# Antibody Fv variants against a HigA family antidote protein

The target was a bacterial addiction module antidote protein of the HigA family.

Target sequence: MEMKNPVHPGLLIKECLDDLGVSVAEAAQGLGVTRQQLHKIIAQNSSVTPEMAFRLEKALGGVADTWLKMQMNYDLAQVRDRASSILVKKLTTKTAHL

Starting Fv, numbered sequentially along each chain: VH: QVQLQQWGAGLLKPSETLSLTCAVYGGSLERRKESWIRQPPGKGLEWIGEIKYSVLINYNPSLKSRVTMSVDTSKNQFSLKVSSVTAADTAVYFCARGIRPFSAMDVWGKGTTVTVSS VL: QSVLTQPPSASGTPGQRVSISCSGSSSNIDSYYVWWYQQLPGTAPKLLIFKNNKRPSGVPDRFSGSKSGTSASLAISGLRSEDEADYYCAARDLLFSRVVFGTGTKVTVL

Folding the sequences together gives this model.
Amino acid sequence: MEMKNPVHPGLLIKECLDDLGVSVAEAAQGLGVTRQQLHKIIAQNSSVTPEMAFRLEKALGGVADTWLKMQMNYDLAQVRDRASSILVKKLTTKTAHL
Amino acid sequence: QVQLQQWGAGLLKPSETLSLTCAVYGGSLERRKESWIRQPPGKGLEWIGEIKYSVLINYNPSLKSRVTMSVDTSKNQFSLKVSSVTAADTAVYFCARGIRPFSAMDVWGKGTTVTVSS
Amino acid sequence: QSVLTQPPSASGTPGQRVSISCSGSSSNIDSYYVWWYQQLPGTAPKLLIFKNNKRPSGVPDRFSGSKSGTSASLAISGLRSEDEADYYCAARDLLFSRVVFGTGTKVTVL
Repeated sequence: MEMKNPVHPGLLIKECLDDLGVSVAEAAQGLGVTRQQLHKIIAQNSSVTPEMAFRLEKALGGVADTWLKMQMNYDLAQVRDRASSILVKKLTTKTAHL
Repeated sequence: QVQLQQWGAGLLKPSETLSLTCAVYGGSLERRKESWIRQPPGKGLEWIGEIKYSVLINYNPSLKSRVTMSVDTSKNQFSLKVSSVTAADTAVYFCARGIRPFSAMDVWGKGTTVTVSS
Repeated sequence: QSVLTQPPSASGTPGQRVSISCSGSSSNIDSYYVWWYQQLPGTAPKLLIFKNNKRPSGVPDRFSGSKSGTSASLAISGLRSEDEADYYCAARDLLFSRVVFGTGTKVTVL
């Protein structure tokens, strides 16, 4: 049985660092970002941006597009959980072709 | 609790494509690591590759040009393909997954014997 | 490619201690965590040790692991007949996306 709960890329980052035996401080230095920035992403309190995705590709592997798709899927799942509270009017052509 | 069952064609001719599938029972593929490993007759273990969180795929560099790994999350399965097989690809093939932190191959399938004939 | 070197065999009588060395390099054992696997005849490998010296639940404490520099070691104290198996070390290598296994050690209980 499959569980449809997209994972925030922060969890995958943490798993990769654990596999390498690298601290968040060391990883932030290697990624060229602050410890705070990396901690926020790992804690799922900040998103992976295109620039960060490129840094992650260089540092940890994979493809930047895949890192971004993971973030996109997570973000969409969060929005879908509250979709009924998002009020949107369907945009239509108001032309009366009478 | 987590169990792996694996299957695929066990007898191949040279130049064919090896295709193996591994199904996960008692757990999902989410936030896990999946691996393929092979063992030629009477020899040691060779790591083929891994998938982390269904996203990051890493291959053994010596096999990378011929190997494709994939995941089907809807079926809770992951797969291995090895193209252009030769007698050197004759081995028992294992799937495995990691369920502990700092471990990638905690639970193993029972193995599939693959023989490449001459 | 890189391989971790183990003695091809080791033996002991019941109750003895057997140690298995695993020799690597700065690109693998010195830099990354070591795993150990037990493979009973005709079966899949079983995880014995992860993170250099940690035992999964269900692995007896007579199995212990250690690591120093470019080498790791597995010790089996109180050797039992059911410990007769092949043992493999493993670690990630310089290209952190690759895992290498040891050459394997056959333990015989006399």

All structures and effects were computed predictions, and nothing was measured in the lab.

## Heavy Phe102Asn

Heavy Phe102, in CDR-H3, rested against target Asp18. With asparagine there, predicted binding was essentially unchanged, and the starting design remained the incumbent. Asn102 kept the contact, which suggested that it did not require an aromatic ring.

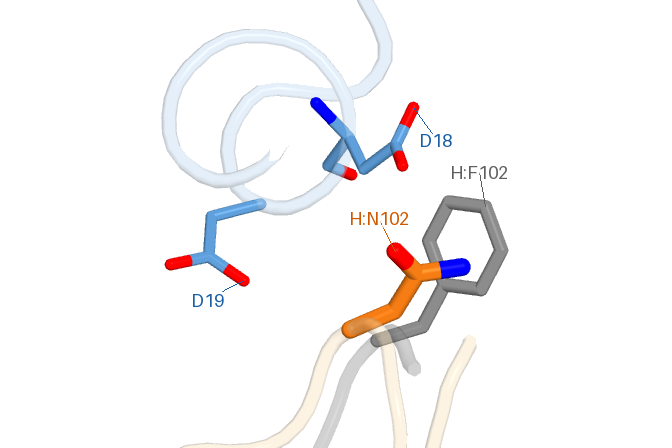
Heavy Phe102Asn near target Asp18 and Asp19, with the old side chain gray, the new one orange and target residues blue. Dashes in these pictures mark polar contacts in a single prediction; the text counts only contacts that most of the models share.

## Heavy Arg31Phe

In CDR-H1, heavy Arg31 only grazed target Leu11. The predicted effect of phenylalanine was about neutral, and the mutation was not kept. The variant could not be placed reliably, so the ring's contacts were unknown.

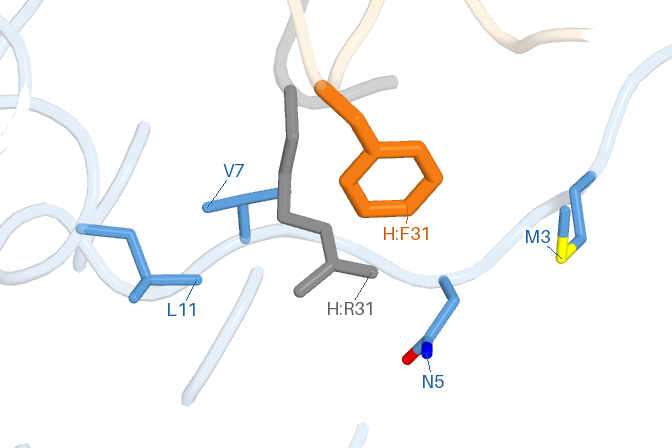
Heavy Arg31Phe, overlaid on the earlier pose, with target Met3, Asn5, Val7 and Leu11.

## Heavy Leu56Met and light Phe96Lys

Heavy Leu56 in CDR-H2 lay against target Leu12 and Trp67, and light Phe96 in CDR-L3 against target Leu20. Predicted affinity was lower with both replaced. No dependable pose emerged. A more flexible side chain or a new charge may have suited these hydrophobic contacts poorly, but neither mutation was tested alone.

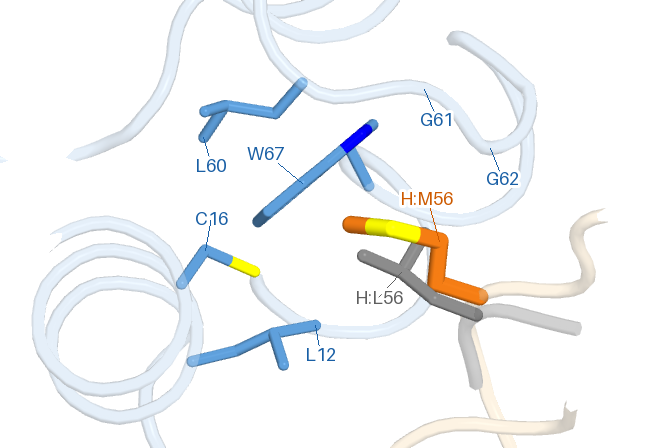
Heavy Leu56Met with nearby target residues, including Leu12, Cys16 and Trp67.

## Heavy Arg31Gln and heavy Tyr53Pro

While heavy Arg31 merely brushed target Leu11, heavy Tyr53 in CDR-H2 covered target Val7, Leu11, Leu12, Glu15 and Met70. The pair was predicted to diminish binding and was dropped. The pose was uncertain. Removing a ring from this largely nonpolar patch was a plausible cause, though Gln31 may have contributed.

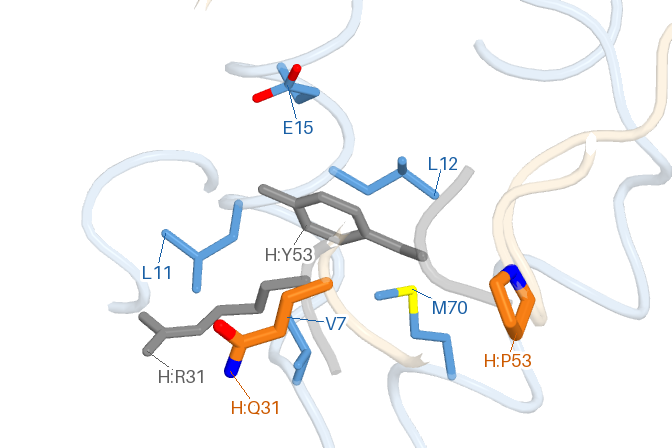
Heavy Tyr53Pro and Arg31Gln, overlaid on the earlier pose, with target Val7, Leu11, Leu12, Glu15 and Met70.

## Heavy Phe102Gly and light Tyr33Gly

Heavy Phe102 contacted target Asp18, and light Tyr33 in CDR-L1 skimmed target Asp19 and Gly21. Removing both side chains left predicted binding about the same, so the incumbent stood.

In a shifted pose, heavy Gly102 made a backbone hydrogen bond to target Asp19, while light Gly33 had no lasting contact. Target Glu15 exchanged its salt bridge with heavy Lys33 for one with heavy Arg31, and heavy Tyr53 left target Leu11. Gains and losses may have cancelled.

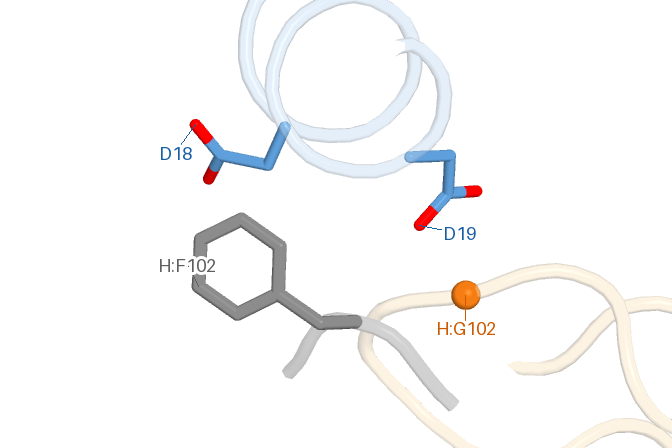
Heavy Phe102Gly beside target Asp18 and Asp19.

## Heavy Tyr53Trp

Heavy Tyr53 spanned target Val7, Leu11, Leu12, Glu15 and Met70. With tryptophan, predicted affinity was far higher, and this variant became the incumbent.

Trp53 retained all those partners except Met70, and the pose moved. Heavy Asn58 gained hydrogen bonds to the target backbone at Leu60 and Gly62, and heavy Leu56 reached Gly62. Heavy Lys33 lost target Glu15, and heavy Phe102 lost target Asp18. The larger indole probably filled the nonpolar patch better and seated CDR-H2 more favorably.

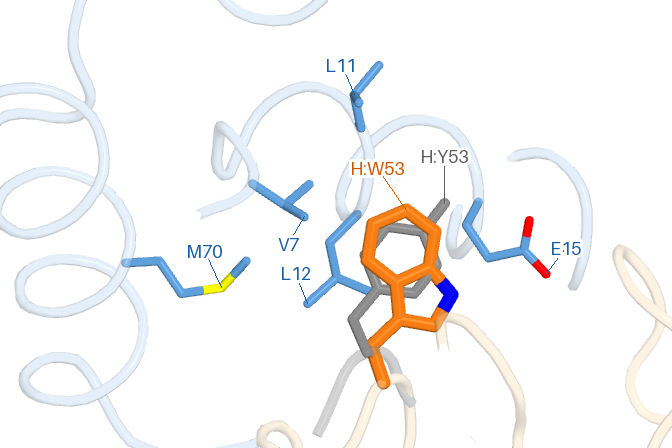
Heavy Tyr53Trp among target Val7, Leu11, Leu12, Glu15 and Met70.

## Heavy Asn58Pro

Heavy Asn58 in CDR-H2 now hydrogen bonded to the backbone of target Leu60 and Gly62 and lay against Gly61. The proline variant was expected to be a much weaker binder and was set aside. Its placement was unresolved, but proline lacks the side-chain amide for those bonds and may also have distorted the backbone.

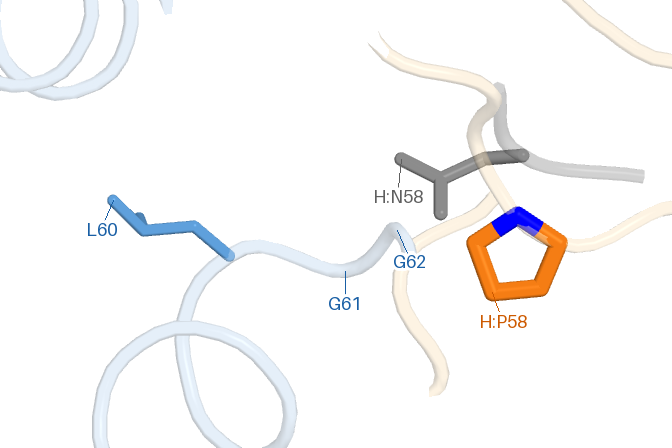
Heavy Asn58Pro, overlaid on the earlier pose, with target Leu60, Gly61 and Gly62.

## Heavy Trp53Ser and heavy Arg100Lys

Heavy Trp53 covered target Val7, Leu11, Leu12 and Glu15, and heavy Arg100 in CDR-H3 formed a salt bridge with that glutamate. The predicted effect of the pair was strongly negative. No trustworthy pose was obtained. Since lysine preserved the charge, losing the indole seemed the likelier cause, although the mutations were not separated.

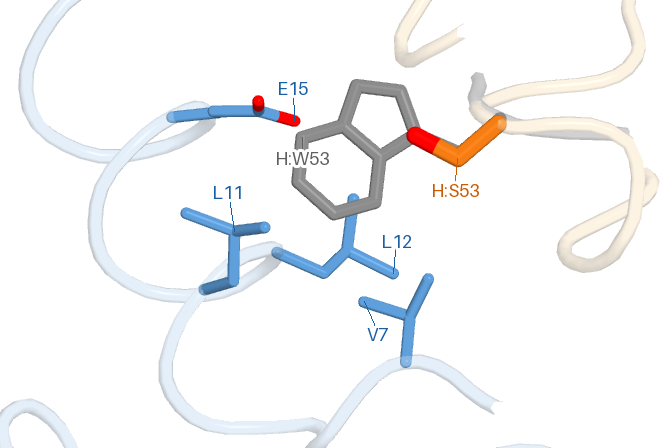
Heavy Trp53Ser with target Val7, Leu11, Leu12 and Glu15.

## Light Tyr33Ala and light Arg92His

Light Tyr33 sat against target Leu20 and Gly21, while light Arg92 in CDR-L3 formed a salt bridge with target Asp19. Predicted binding was reduced, leaving the incumbent in place.

Neither new residue held a steady contact, and the pose changed. Heavy Arg100 gained a salt bridge to target Asp19, but heavy Lys52 lost its own, and heavy Asn58 lost its bond to target Leu60. The cost may have come from both the shorter side chains and the repositioning.

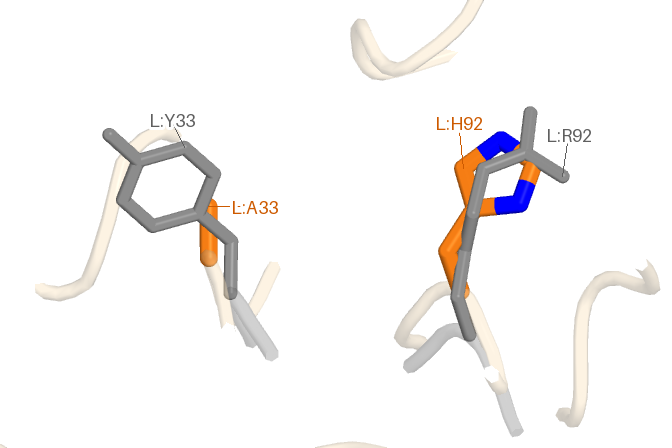
Light Tyr33Ala and Arg92His, with the old binder overlaid on the new pose and no target residue close enough to draw.

## Heavy Pro101Lys

Heavy Pro101 in CDR-H3 made only glancing contact with target Glu15, Asp18 and Asp19. Lysine was predicted to boost binding and joined Trp53 in the incumbent.

Lys101 made a backbone hydrogen bond to target Glu15 and leaned on Asp18. Heavy Lys33 regained its salt bridge to target Glu15 and pressed against Asp19, while light Tyr33 lost its packing and light Arg92 its salt bridge. Replacing proline frees a backbone NH, and the added positive charge probably suited this acidic helix.

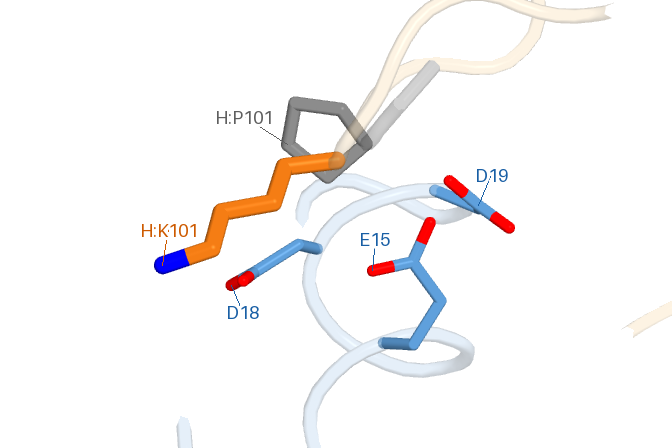
Heavy Pro101Lys beside target Glu15, Asp18 and Asp19.

## Light Tyr32Pro and light Tyr33Trp

In CDR-L1, light Tyr32 lay along target Asp19, Leu20 and Gly21 and hydrogen bonded to the Asp19 backbone; light Tyr33 just reached Gly21. The double mutation gave lower predicted affinity and was not retained.

Pro32 still met target Leu20 and Gly21 but not Asp19. Trp33 touched Gly21 and bonded to the target backbone at Asp18. These contacts apparently did not offset the losses, which included heavy Lys33's salt bridge to target Glu15.

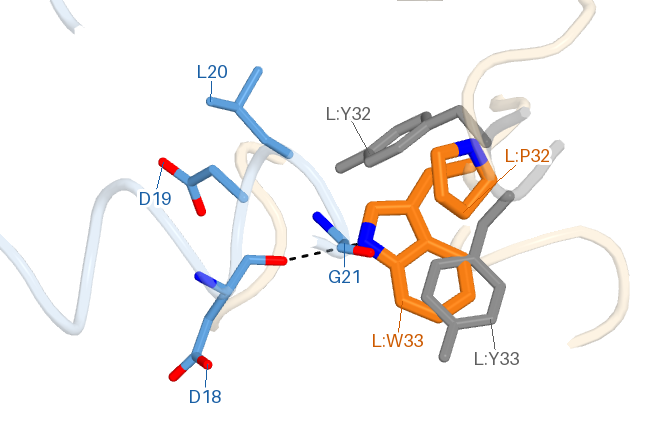
Light Tyr32Pro and Tyr33Trp with target Asp18, Asp19, Leu20 and Gly21.

## Heavy Arg31Trp and light Arg92Lys

In the incumbent, heavy Arg31 contacted target Val7 and light Arg92 contacted target Leu20. Replacing both greatly reduced predicted binding, and neither mutation was kept. Without a reliable pose, the contacts could not explain the drop or assign it to either mutation.

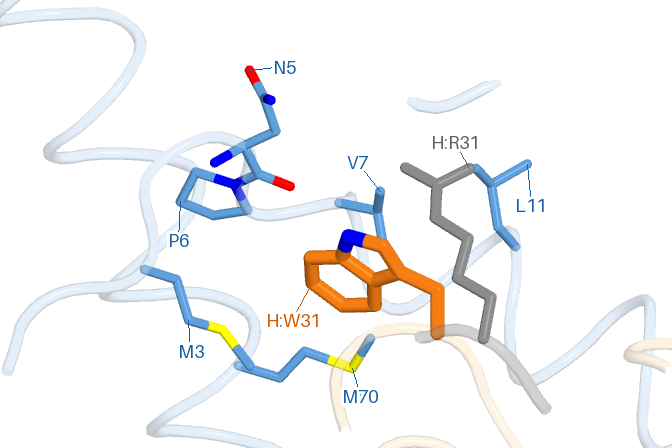
Heavy Arg31Trp with nearby target residues, including Pro6, Val7, Leu11 and Met70.

## Heavy Asn58Ser

Heavy Asn58 still bonded to the backbone of target Leu60 and Gly62 and touched Gly61. Serine had a negative predicted effect, so asparagine stayed. Ser58 made no persistent contact, and heavy Lys101 slipped off target Asp18. Although serine can hydrogen bond, it was probably too short to reach the target loop.

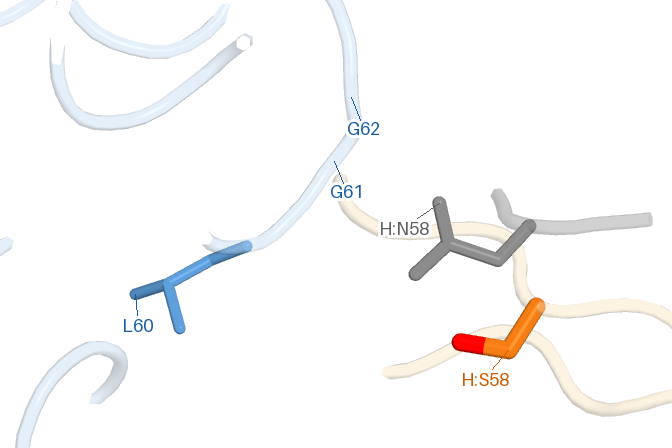
Heavy Asn58Ser with target Leu60, Gly61 and Gly62.

## Heavy Ile99Leu

Heavy Ile99 in CDR-H3 had only marginal contact with target Glu15. The leucine variant was expected to be a weaker binder and was not carried forward.

Leu99 had no stable target partner. Light Tyr33 gained target Gly21, but heavy Lys33 and Lys101 lost contacts with target Glu15, and heavy Val55 left target Thr66. This suggested an indirect role for the β-branched isoleucine in shaping CDR-H3.

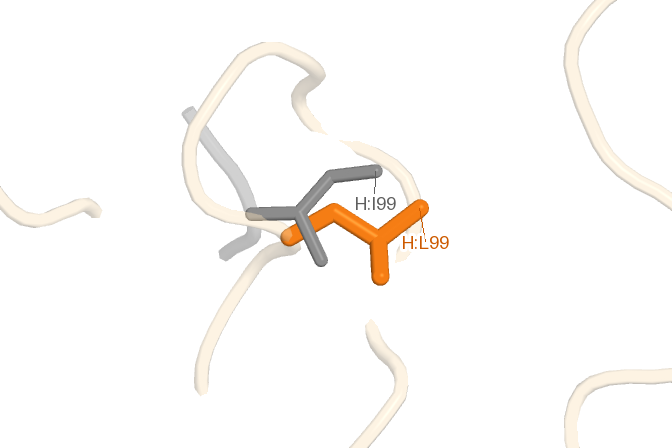
Heavy Ile99Leu, with no target residue near enough to show.

## Heavy Phe102Ser and light Ser97Pro

Heavy Phe102 now made a backbone hydrogen bond to target Asp19, whereas light Ser97 in CDR-L3 had no consistent target contact. Predicted binding was improved, and both mutations entered the incumbent.

Ser102 kept the backbone bond, and Pro97 also lacked a steady contact. Light Tyr33 settled onto target Leu20 and Gly21, while light Tyr32 left Gly21 and heavy Leu56 left target Gly62. Serine may have made room, or proline may have stiffened CDR-L3; neither could be credited alone.

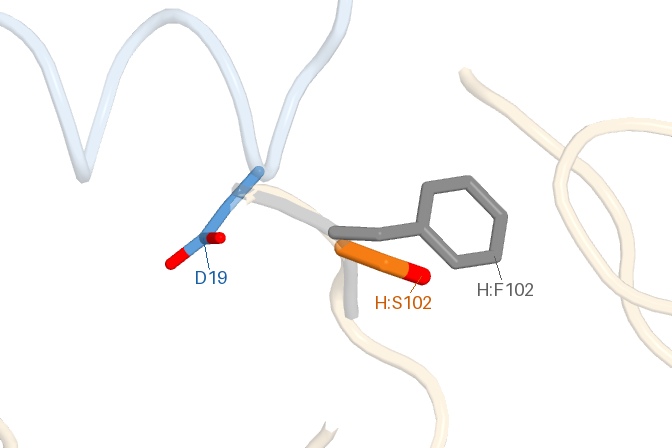
Heavy Phe102Ser next to target Asp19.

## Heavy Lys52His

Heavy Lys52 in CDR-H2 rested on target Cys16 and formed a salt bridge with target Asp19. Histidine was predicted to diminish binding, so lysine remained.

His52 only brushed target Leu12, Cys16 and Asp19. Heavy Arg31 and Lys33 also lost contacts, although heavy Leu56 gained target Gly62 and light Phe96 gained target Ala59. Shorter and mostly uncharged, histidine was probably a poor partner for the aspartate.

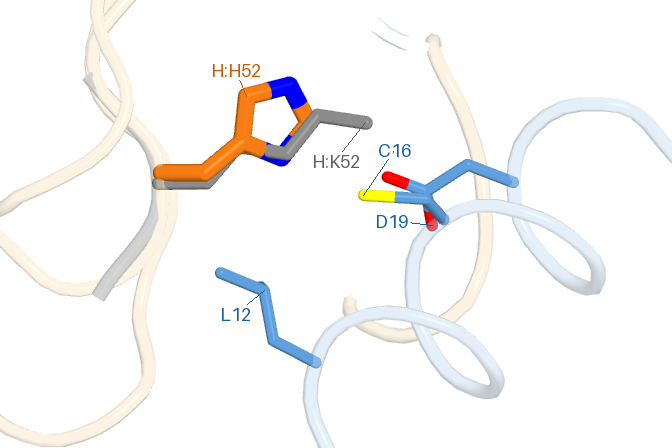
Heavy Lys52His with target Leu12, Cys16 and Asp19.

## Light Tyr32Arg

Light Tyr32 lay against target Leu20. With arginine, predicted affinity was about the same, and the incumbent was retained. Arg32 kept that contact, bonded to the Leu20 backbone and formed a salt bridge with target Glu26. Heavy Leu56 gained target Gly62, while light Tyr33 lost Leu20. The new polar bonds may have only repaid the cost of desolvating and ordering arginine.

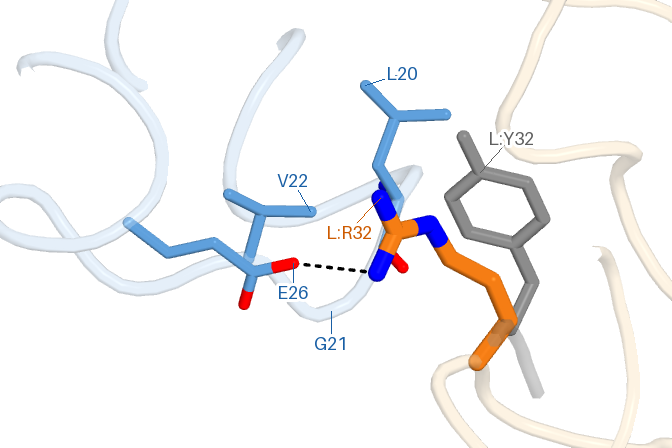
Light Tyr32Arg with target Leu20, Gly21, Val22 and Glu26.

## Heavy Tyr53Trp, Pro101Lys and Phe102Ser with light Ser97Pro

The best design overall carried these four mutations. Its interface was modelled with confidence, and its predicted affinity was far higher than that of the start.

Final sequence: VH: QVQLQQWGAGLLKPSETLSLTCAVYGGSLERRKESWIRQPPGKGLEWIGEIKWSVLINYNPSLKSRVTMSVDTSKNQFSLKVSSVTAADTAVYFCARGIRKSSAMDVWGKGTTVTVSS VL: QSVLTQPPSASGTPGQRVSISCSGSSSNIDSYYVWWYQQLPGTAPKLLIFKNNKRPSGVPDRFSGSKSGTSASLAISGLRSEDEADYYCAARDLLFPRVVFGTGTKVTVL

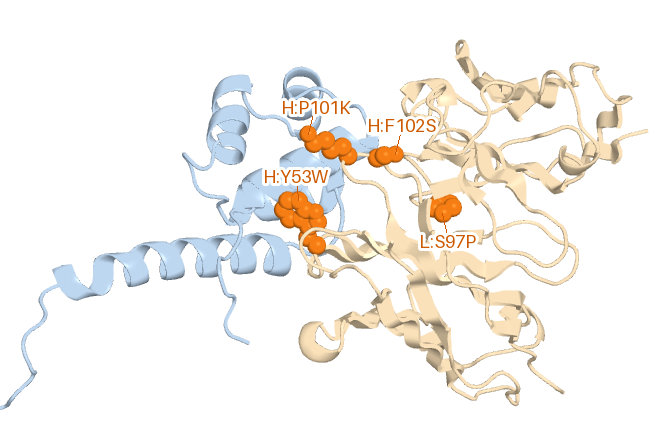
The final complex, with the target pale blue, the binder pale orange and side chains that differ from the start as orange spheres.

The predictions favored a large aromatic residue at heavy 53, with tryptophan covering target Val7, Leu11, Leu12 and Glu15. Beside it, nonpolar heavy Val55 met target Thr66 and Met70, and heavy Leu56 met target Leu12 and Trp67. Asparagine was preferred at heavy 58, where it reached the backbone of target Leu60 and Gly62.

Opposite acidic target Glu15, Asp18 and Asp19, the favored design placed lysines at heavy 33, 52 and 101, with hydrogen bonds from heavy 101 to 103. Heavy 102 bonded through its backbone and tolerated small residues. Light Tyr32, Tyr33 and Arg92 surrounded target Leu20, with arginine about equally acceptable at light 32.

The predictions argued against proline or serine at heavy 58, histidine at heavy 52 and leucine at heavy 99. On the less direct evidence of paired mutations, they also discouraged shrinking heavy 53 or replacing light Arg92.